Biochemist: The target is a Fur family transcriptional regulator from Sulfolobaceae.

Target sequence: MEVELANILRSHGLKVTPQRLSILRILYKGGHFSGEQIYNELKKSEPSISLSTVYNTLNSLTEAGILNAFEINGITWYEIKRDLHINVYCQDTNQIIDITNIDLKFLYEELEKMGIYTKTLNIVAIAECSKLLRENQIGTS

Starting binder: MRRRGFIAEGIAIYLTGRREDGEDVTIYLLPRRPARLTDEDLEELLREAIEDARRMVESGSLDEESRRQREEYRRFMRERR

A model of the two together, with the target as the first chain:
Amino acid sequence: MEVELANILRSHGLKVTPQRLSILRILYKGGHFSGEQIYNELKKSEPSISLSTVYNTLNSLTEAGILNAFEINGITWYEIKRDLHINVYCQDTNQIIDITNIDLKFLYEELEKMGIYTKTLNIVAIAECSKLLRENQIGTS
Amino acid sequence: MRRRGFIAEGIAIYLTGRREDGEDVTIYLLPRRPARLTDEDLEELLREAIEDARRMVESGSLDEESRRQREEYRRFMRERR
């Protein structure tokens, strides 16, 4: 894992630093994390780390194209960058899940036709995921 | 689990980018209707939102409408907490 993370940083033009590796270690386990959650996790092993250092590192990784950042309820969340997908905030569980089985490339195409050239594009949905799963498990449409 | 799908309480398209004239832009779009988050309904909903954005660009109102939709979305989220 450590060698793979270092290679990811180098392939995106970034110097390998302990802070960058530590953040990638958290995010490459999968899932979605707020900046505060990442900060709290890092303080367990690095008690003197500042919040500004964490956000500067997250911004650097995002600008390099390693992370994606999106906003839900005024909170910025981070994930490993992937093909365009939908982030669903589950109000009932306070978790974020992803919908990845839909081809969303048309969004880029339509925006370009309007003269809008995207740097980042996020689709965010809000749902009650436990209720929806129960209602949809029976195999009825 | 036989079918994938969620009923969206709210959905937003949010982007950063650049216009043809080089101006940076941040755009927030809300679809006009709540939707089931199934593959078919979701694609239809997103196409509707893009068509709305096209009309806003043509009328010169995109920035104003995007700000209004962002405020509406955030108010909606506060009321549901």

Structural biologist: Every structure and outcome here is predicted, not measured.

Biochemist: The first trial mutates the binder with E20R/R80H. What happens?

Structural biologist: E20 lies against target G115 and Y117, and R80 grazes target Q91 and E128. The modelled interaction is about as strong, so the start remains our reference, the best design so far and the one each trial builds on. R20 keeps the same contacts, suggesting its charge matters little, while H80 reaches target Q91 and I126.

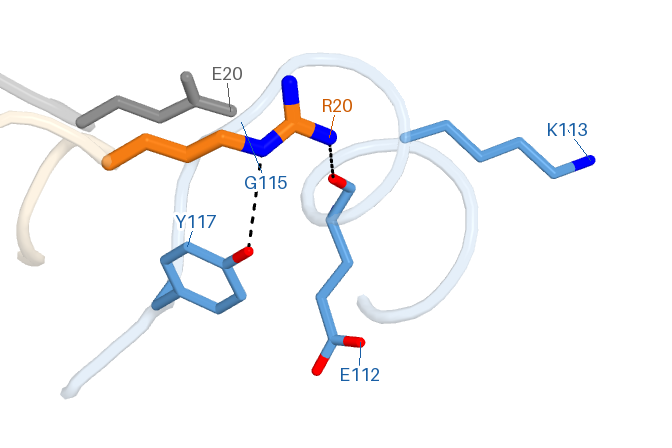
E20R near target G115 and Y117, with the old side chain gray, the new one orange and target residues blue. The close-ups each come from a single predicted structure, whose polar contacts are dashed; the text goes by what most predictions agree on, which may be fewer bonds.

Biochemist: What about I13Y/R18P/L46Y?

Structural biologist: On the binder's first strand, I13 skims target residues 121–123 and R18 makes a backbone hydrogen bond with target Y117. L46, in the first helix, rests on target I123. The modelled interaction gets much weaker. Y13 meets target L107 and I123, and Y46 turns to target L104, but backbone bonds to target Y117 and G115 disappear. Proline, lacking an amide hydrogen, probably disrupts strand pairing, though tyrosine's bulk may contribute.

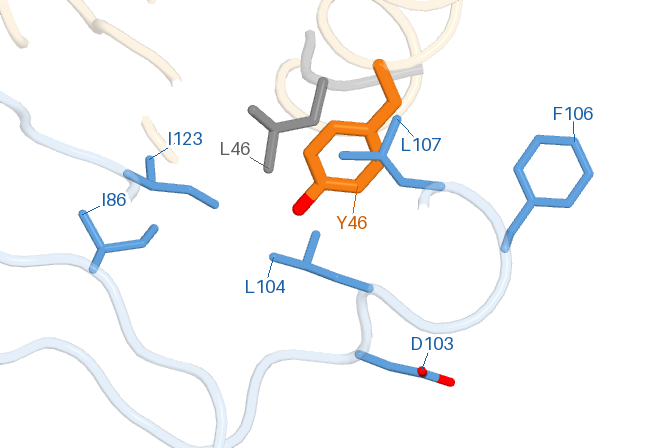
L46Y beside target L104, F106 and I123.

Biochemist: And I13W/R18N/I27M?

Structural biologist: I13 and R18 sit as before, and I27, on the second strand, contacts target I116. Predicted strength hardly changes. W13 meets target L121 and I123, M27 loosens its contact, and N18 keeps the backbone bond, so gains and losses may cancel.

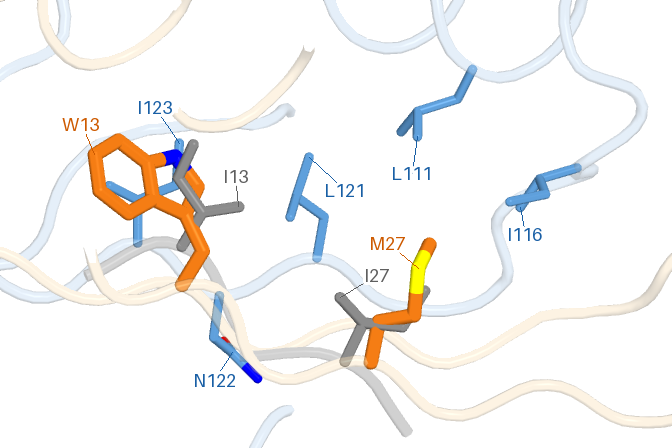
I13W/I27M near target I116, L121 and I123.

Biochemist: What does R47D/M77A do?

Structural biologist: R47 in the first helix touches target F106, and M77 in the second touches target N73 and I126. The modelled interaction holds steady. Both replacements largely withdraw, perhaps offset by new contacts from binder L46 and Y73.

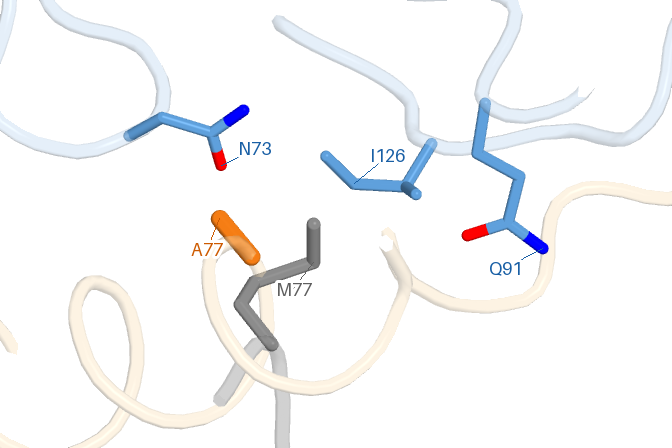
M77A near target N73, Q91 and I126.

Biochemist: How about R18A/R81S?

Structural biologist: R18 pairs with target Y117, close to the target's positive K119, while R81 brushes target N73. The predicted interaction is essentially unchanged. A18 preserves the backbone bond, and removing the charge repulsion apparently buys little.

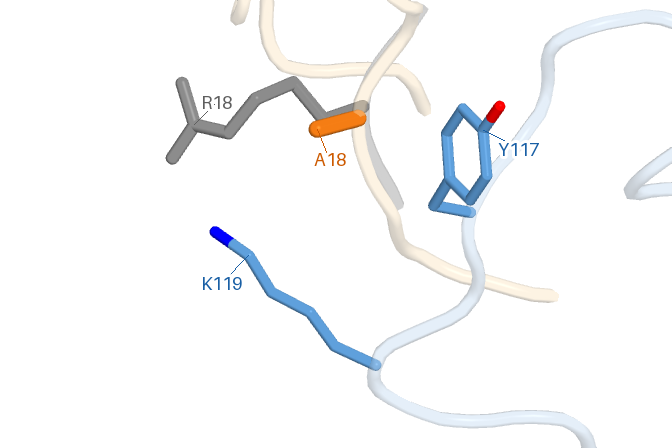
R18A beside target Y117 and K119.

Biochemist: What comes of G10A/I11L/L46A?

Structural biologist: On the first strand, G10 pairs with target I126 and I11 contacts target I123 and A125. L46 also touches that I123. The modelled interaction gets stronger, making this the reference. A10 adds packing against target I126, L11 keeps its partners, and A46 meets target L104 and F106. A smaller side chain may let the helix settle better, but no mutation is isolated.

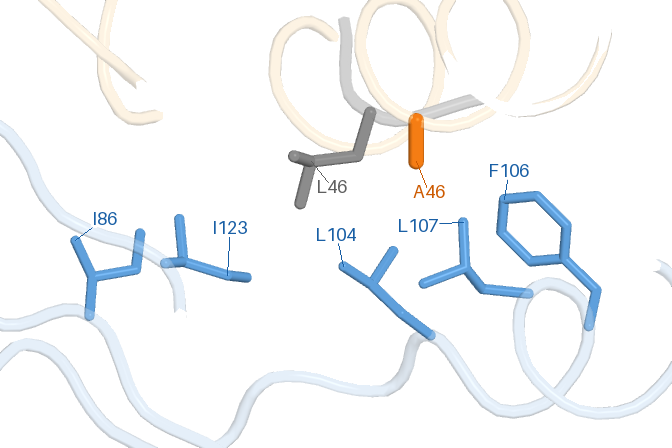
L46A among target L104, F106 and I123.

Biochemist: From there, E9G/L11Y?

Structural biologist: E9 pairs with target I126 near the target's negative E128, and L11 covers target I123 and A125. The modelled interaction weakens sharply. G9 retains the backbone bond, but Y11 loses target I123. Tyrosine may fit this aliphatic patch poorly, and glycine may loosen the strand.

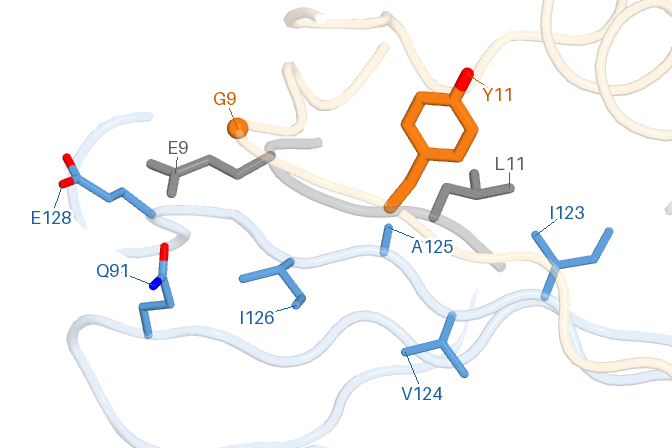
E9G/L11Y near target I123, A125, I126 and E128.

Biochemist: And R4Y/I50L/M77V?

Structural biologist: R4 has no stable partner, I50 in the first helix nestles among target L107, E110, L111 and M114, and M77 touches target V124 and I126. This gives a weaker modelled interaction. Y4 reaches target I99, L50 keeps the same neighbours, and V77 meets target N73 and I126. Binder V57 loses target M114, possibly reflecting altered helix packing, but the cause is unclear.

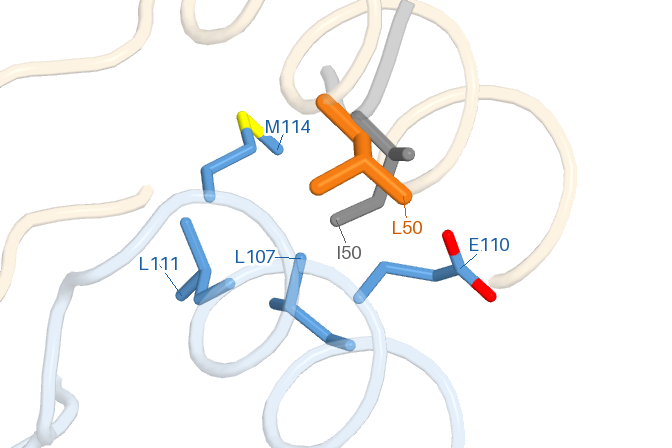
I50L among target L107, E110, L111 and M114.

Biochemist: How does I7T/I13V/R18M fare?

Structural biologist: I7 grazes target A127, I13 contacts target I123, and R18 pairs with target Y117. The interaction weakens in the model. Those contacts persist and M18 adds target K119, but binder I50 and V57 lose target M114. The smaller strand residues might support the fold less well.

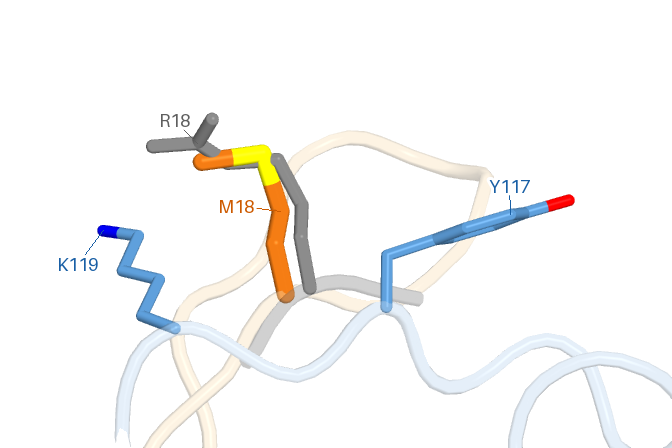
R18M beside target Y117 and K119.

Biochemist: What about R18V/L37I?

Structural biologist: R18 has its backbone bond, and loop residue L37 touches target I99. Predicted strength stays about level, so the reference stands. V18 keeps the bond and meets target K119, while I37 loses steady contact. Position 18 seems to work mainly through its backbone.

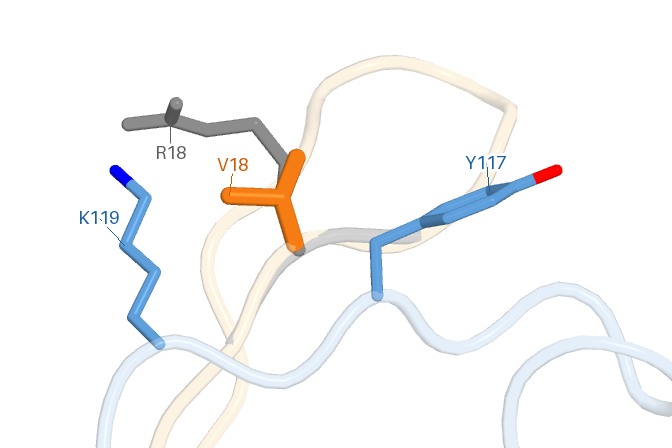
R18V beside target Y117 and K119.

Biochemist: And A12F/Y14K?

Structural biologist: A12 pairs with target V124. Y14 pairs with target N122, touches target F70 and V124, and hydrogen-bonds to the target's E71 backbone. The modelled interaction strengthens, and this becomes the reference. F12 and K14 keep only the strand-pairing bonds, so local contacts don't explain the gain. It may arise along the strand, where binder I7 now pairs with target E128 and binder E9 bonds to target Q91.

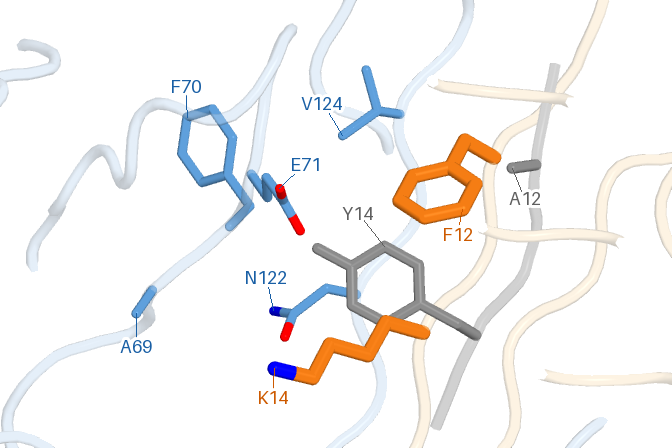
A12F/Y14K near target F70, E71, N122 and V124.

Biochemist: What happens with I7L/G17A?

Structural biologist: I7 pairs with target E128 and touches target L132, while G17 skims target residues 117–119. The modelled interaction becomes far weaker, and the binder shifts. L7 touches target L132 and N136 without the backbone bond, and A17 makes only glancing contacts. Target E128 and I126 now pair with binder E9 and L11, suggesting the strand has slipped, perhaps to accommodate the added methyl.

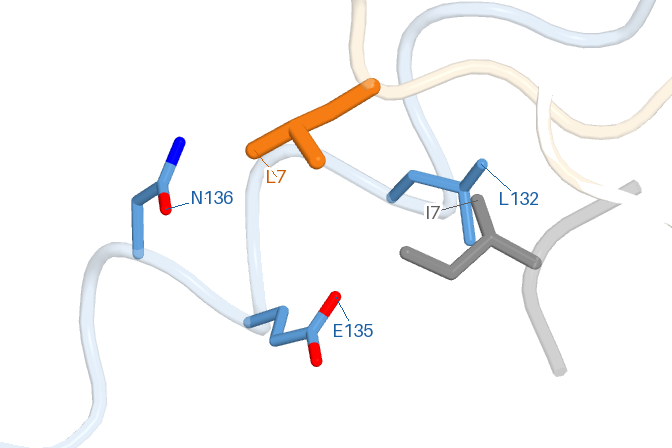
I7L near target L132 and N136, with the old binder laid onto the new pose.

Biochemist: What does I13T/I27L do?

Structural biologist: I13 on the first strand rests against target I123, and I27 on the second against target I116. The modelled interaction gets weaker. T13 contacts target L121 instead, L27 only brushes target I116, and binder L15 loses target L111. A smaller, polar threonine may suit this hydrophobic surface poorly, which would fit the earlier decline with valine there, though the change at 27 could matter as much.

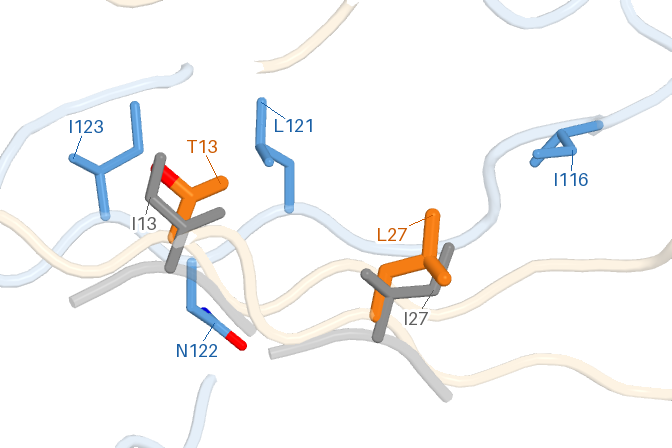
I13T/I27L near target I116, L121 and I123.

Biochemist: How about R4Y/G17A/L30F?

Structural biologist: Loop residues R4 and L30 lack lasting contacts, and G17 lies lightly against the target strand. The result is a much weaker modelled interaction and another displaced binder. Y4 meets target I97 and L132, A17 presses on target T118, and F30 stays unengaged. Binder I7 and E9 lose their original backbone bonds. Both shifts involve G17A, implicating it without isolating it.

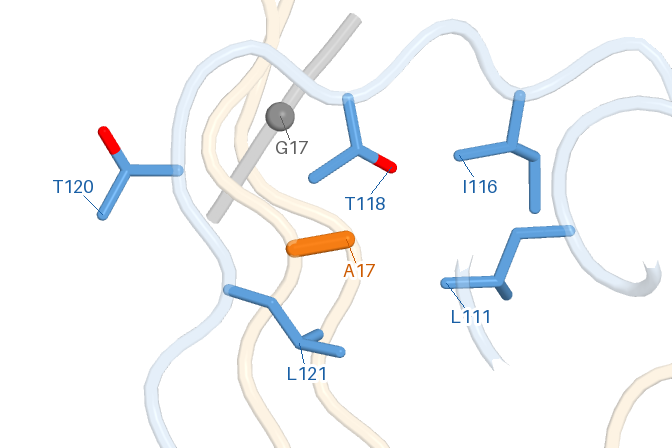
G17A near target I116, T118 and T120, with the old binder laid onto the new pose.

Biochemist: And F12M/R54I?

Structural biologist: F12 pairs with target V124. R54, in the first helix, forms a salt bridge with target E110 and leans on target M114. Modelled strength drops steeply. M12 keeps the backbone bond and I54 still touches target M114, but the salt bridge is gone, and binder I50 loses target L111 and M114. The charge pair may help hold the two helices together, although losing the aromatic ring at 12 could also contribute.

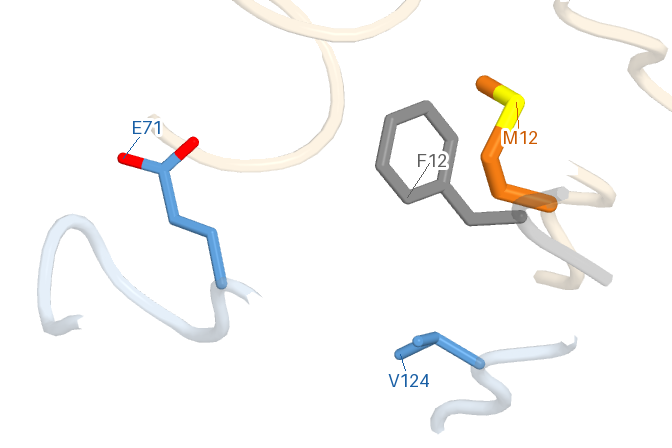
F12M near target E71 and V124.

Biochemist: What comes of M77K/R80S?

Structural biologist: M77 sits against target N73, Y89 and I126, and R80, in the binder's tail, hydrogen-bonds to target Q91. The modelled interaction comes out weaker. Neither K77 nor S80 holds a lasting contact, and binder Y73 loses target I126. A charged lysine probably suits this partly hydrophobic patch poorly, and serine may be too short to reach the glutamine, but their effects can't be separated.

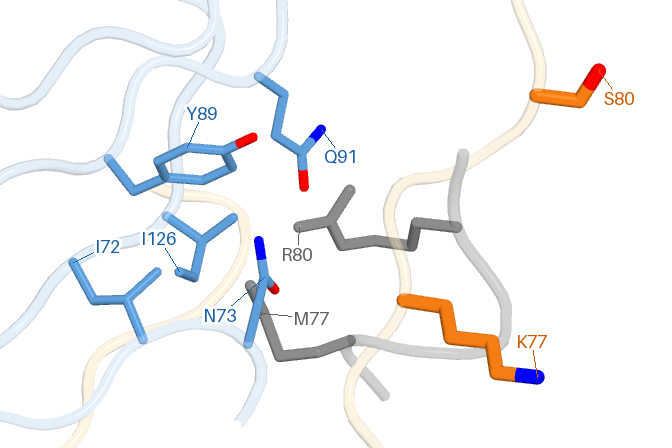
M77K/R80S near target N73, Y89, Q91 and I126.

Biochemist: How does G17R/M77A fare?

Structural biologist: G17 skims target residues 117–119, and M77 touches target N73, Y89 and I126. The modelled interaction gets far weaker, and the binder moves again. R17 contacts target I116, A77 only grazes target N73, and binder I7 loses its pairing with target E128. M77A is tolerated alongside R47D in the starting design, so suspicion falls on position 17, where there may be no room for a side chain.

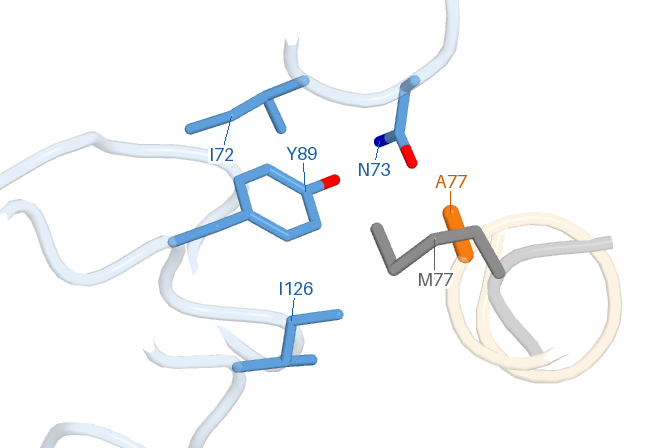
M77A near target N73, Y89 and I126.

Biochemist: Which design is best overall?

Structural biologist: The reference from the A12F/Y14K trial, which carries G10A/I11L/A12F/Y14K/L46A. Its modelled interaction is far stronger than the start's, and its interface is predicted with confidence.

Final binder: MRRRGFIAEALFIKLTGRREDGEDVTIYLLPRRPARLTDEDLEELAREAIEDARRMVESGSLDEESRRQREEYRRFMRERR

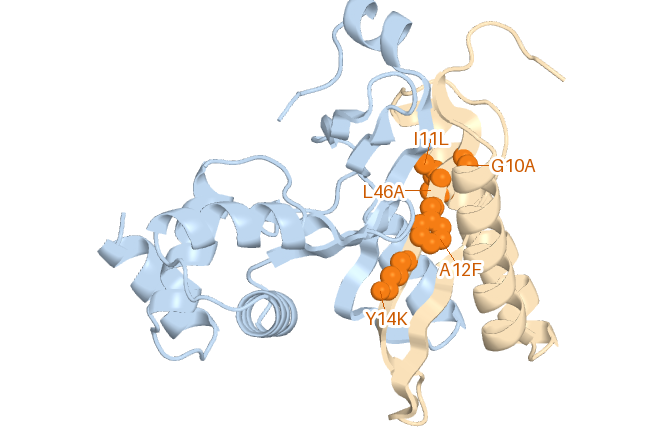
The whole final complex, with the target pale blue, the binder pale orange and the side chains that differ from the start as orange spheres.

Biochemist: So what does this target want from a binder?

Structural biologist: The predictions favor a strand, binder positions 7 to 18, that pairs backbone to backbone with target residues 117 to 128. Hydrophobic binder side chains back it up: L11 and I13 on target I123, L15 on target L111 and L121, and I27 on target I116. Binder A10, L11 and A46 are favored as a group, and F12 and K14 as a pair.

In the first helix, the favored arrangement has binder I50 among target L107, L111 and M114, and a positive R54 opposite target E110. Near the binder's end, it has nonpolar M77 against target Y89 and I126, and a long hydrogen-bonding R80 reaching target Q91.

The predictions argue most consistently against replacing binder G17, since every such trial displaces the binder. Position 18 accepts varied side chains, but proline is best avoided. Tyrosine at 11, a smaller residue at 13 and loss of the salt bridge at 54 also accompany weaker modelled interactions, though each comes with other mutations, so the blame remains an inference.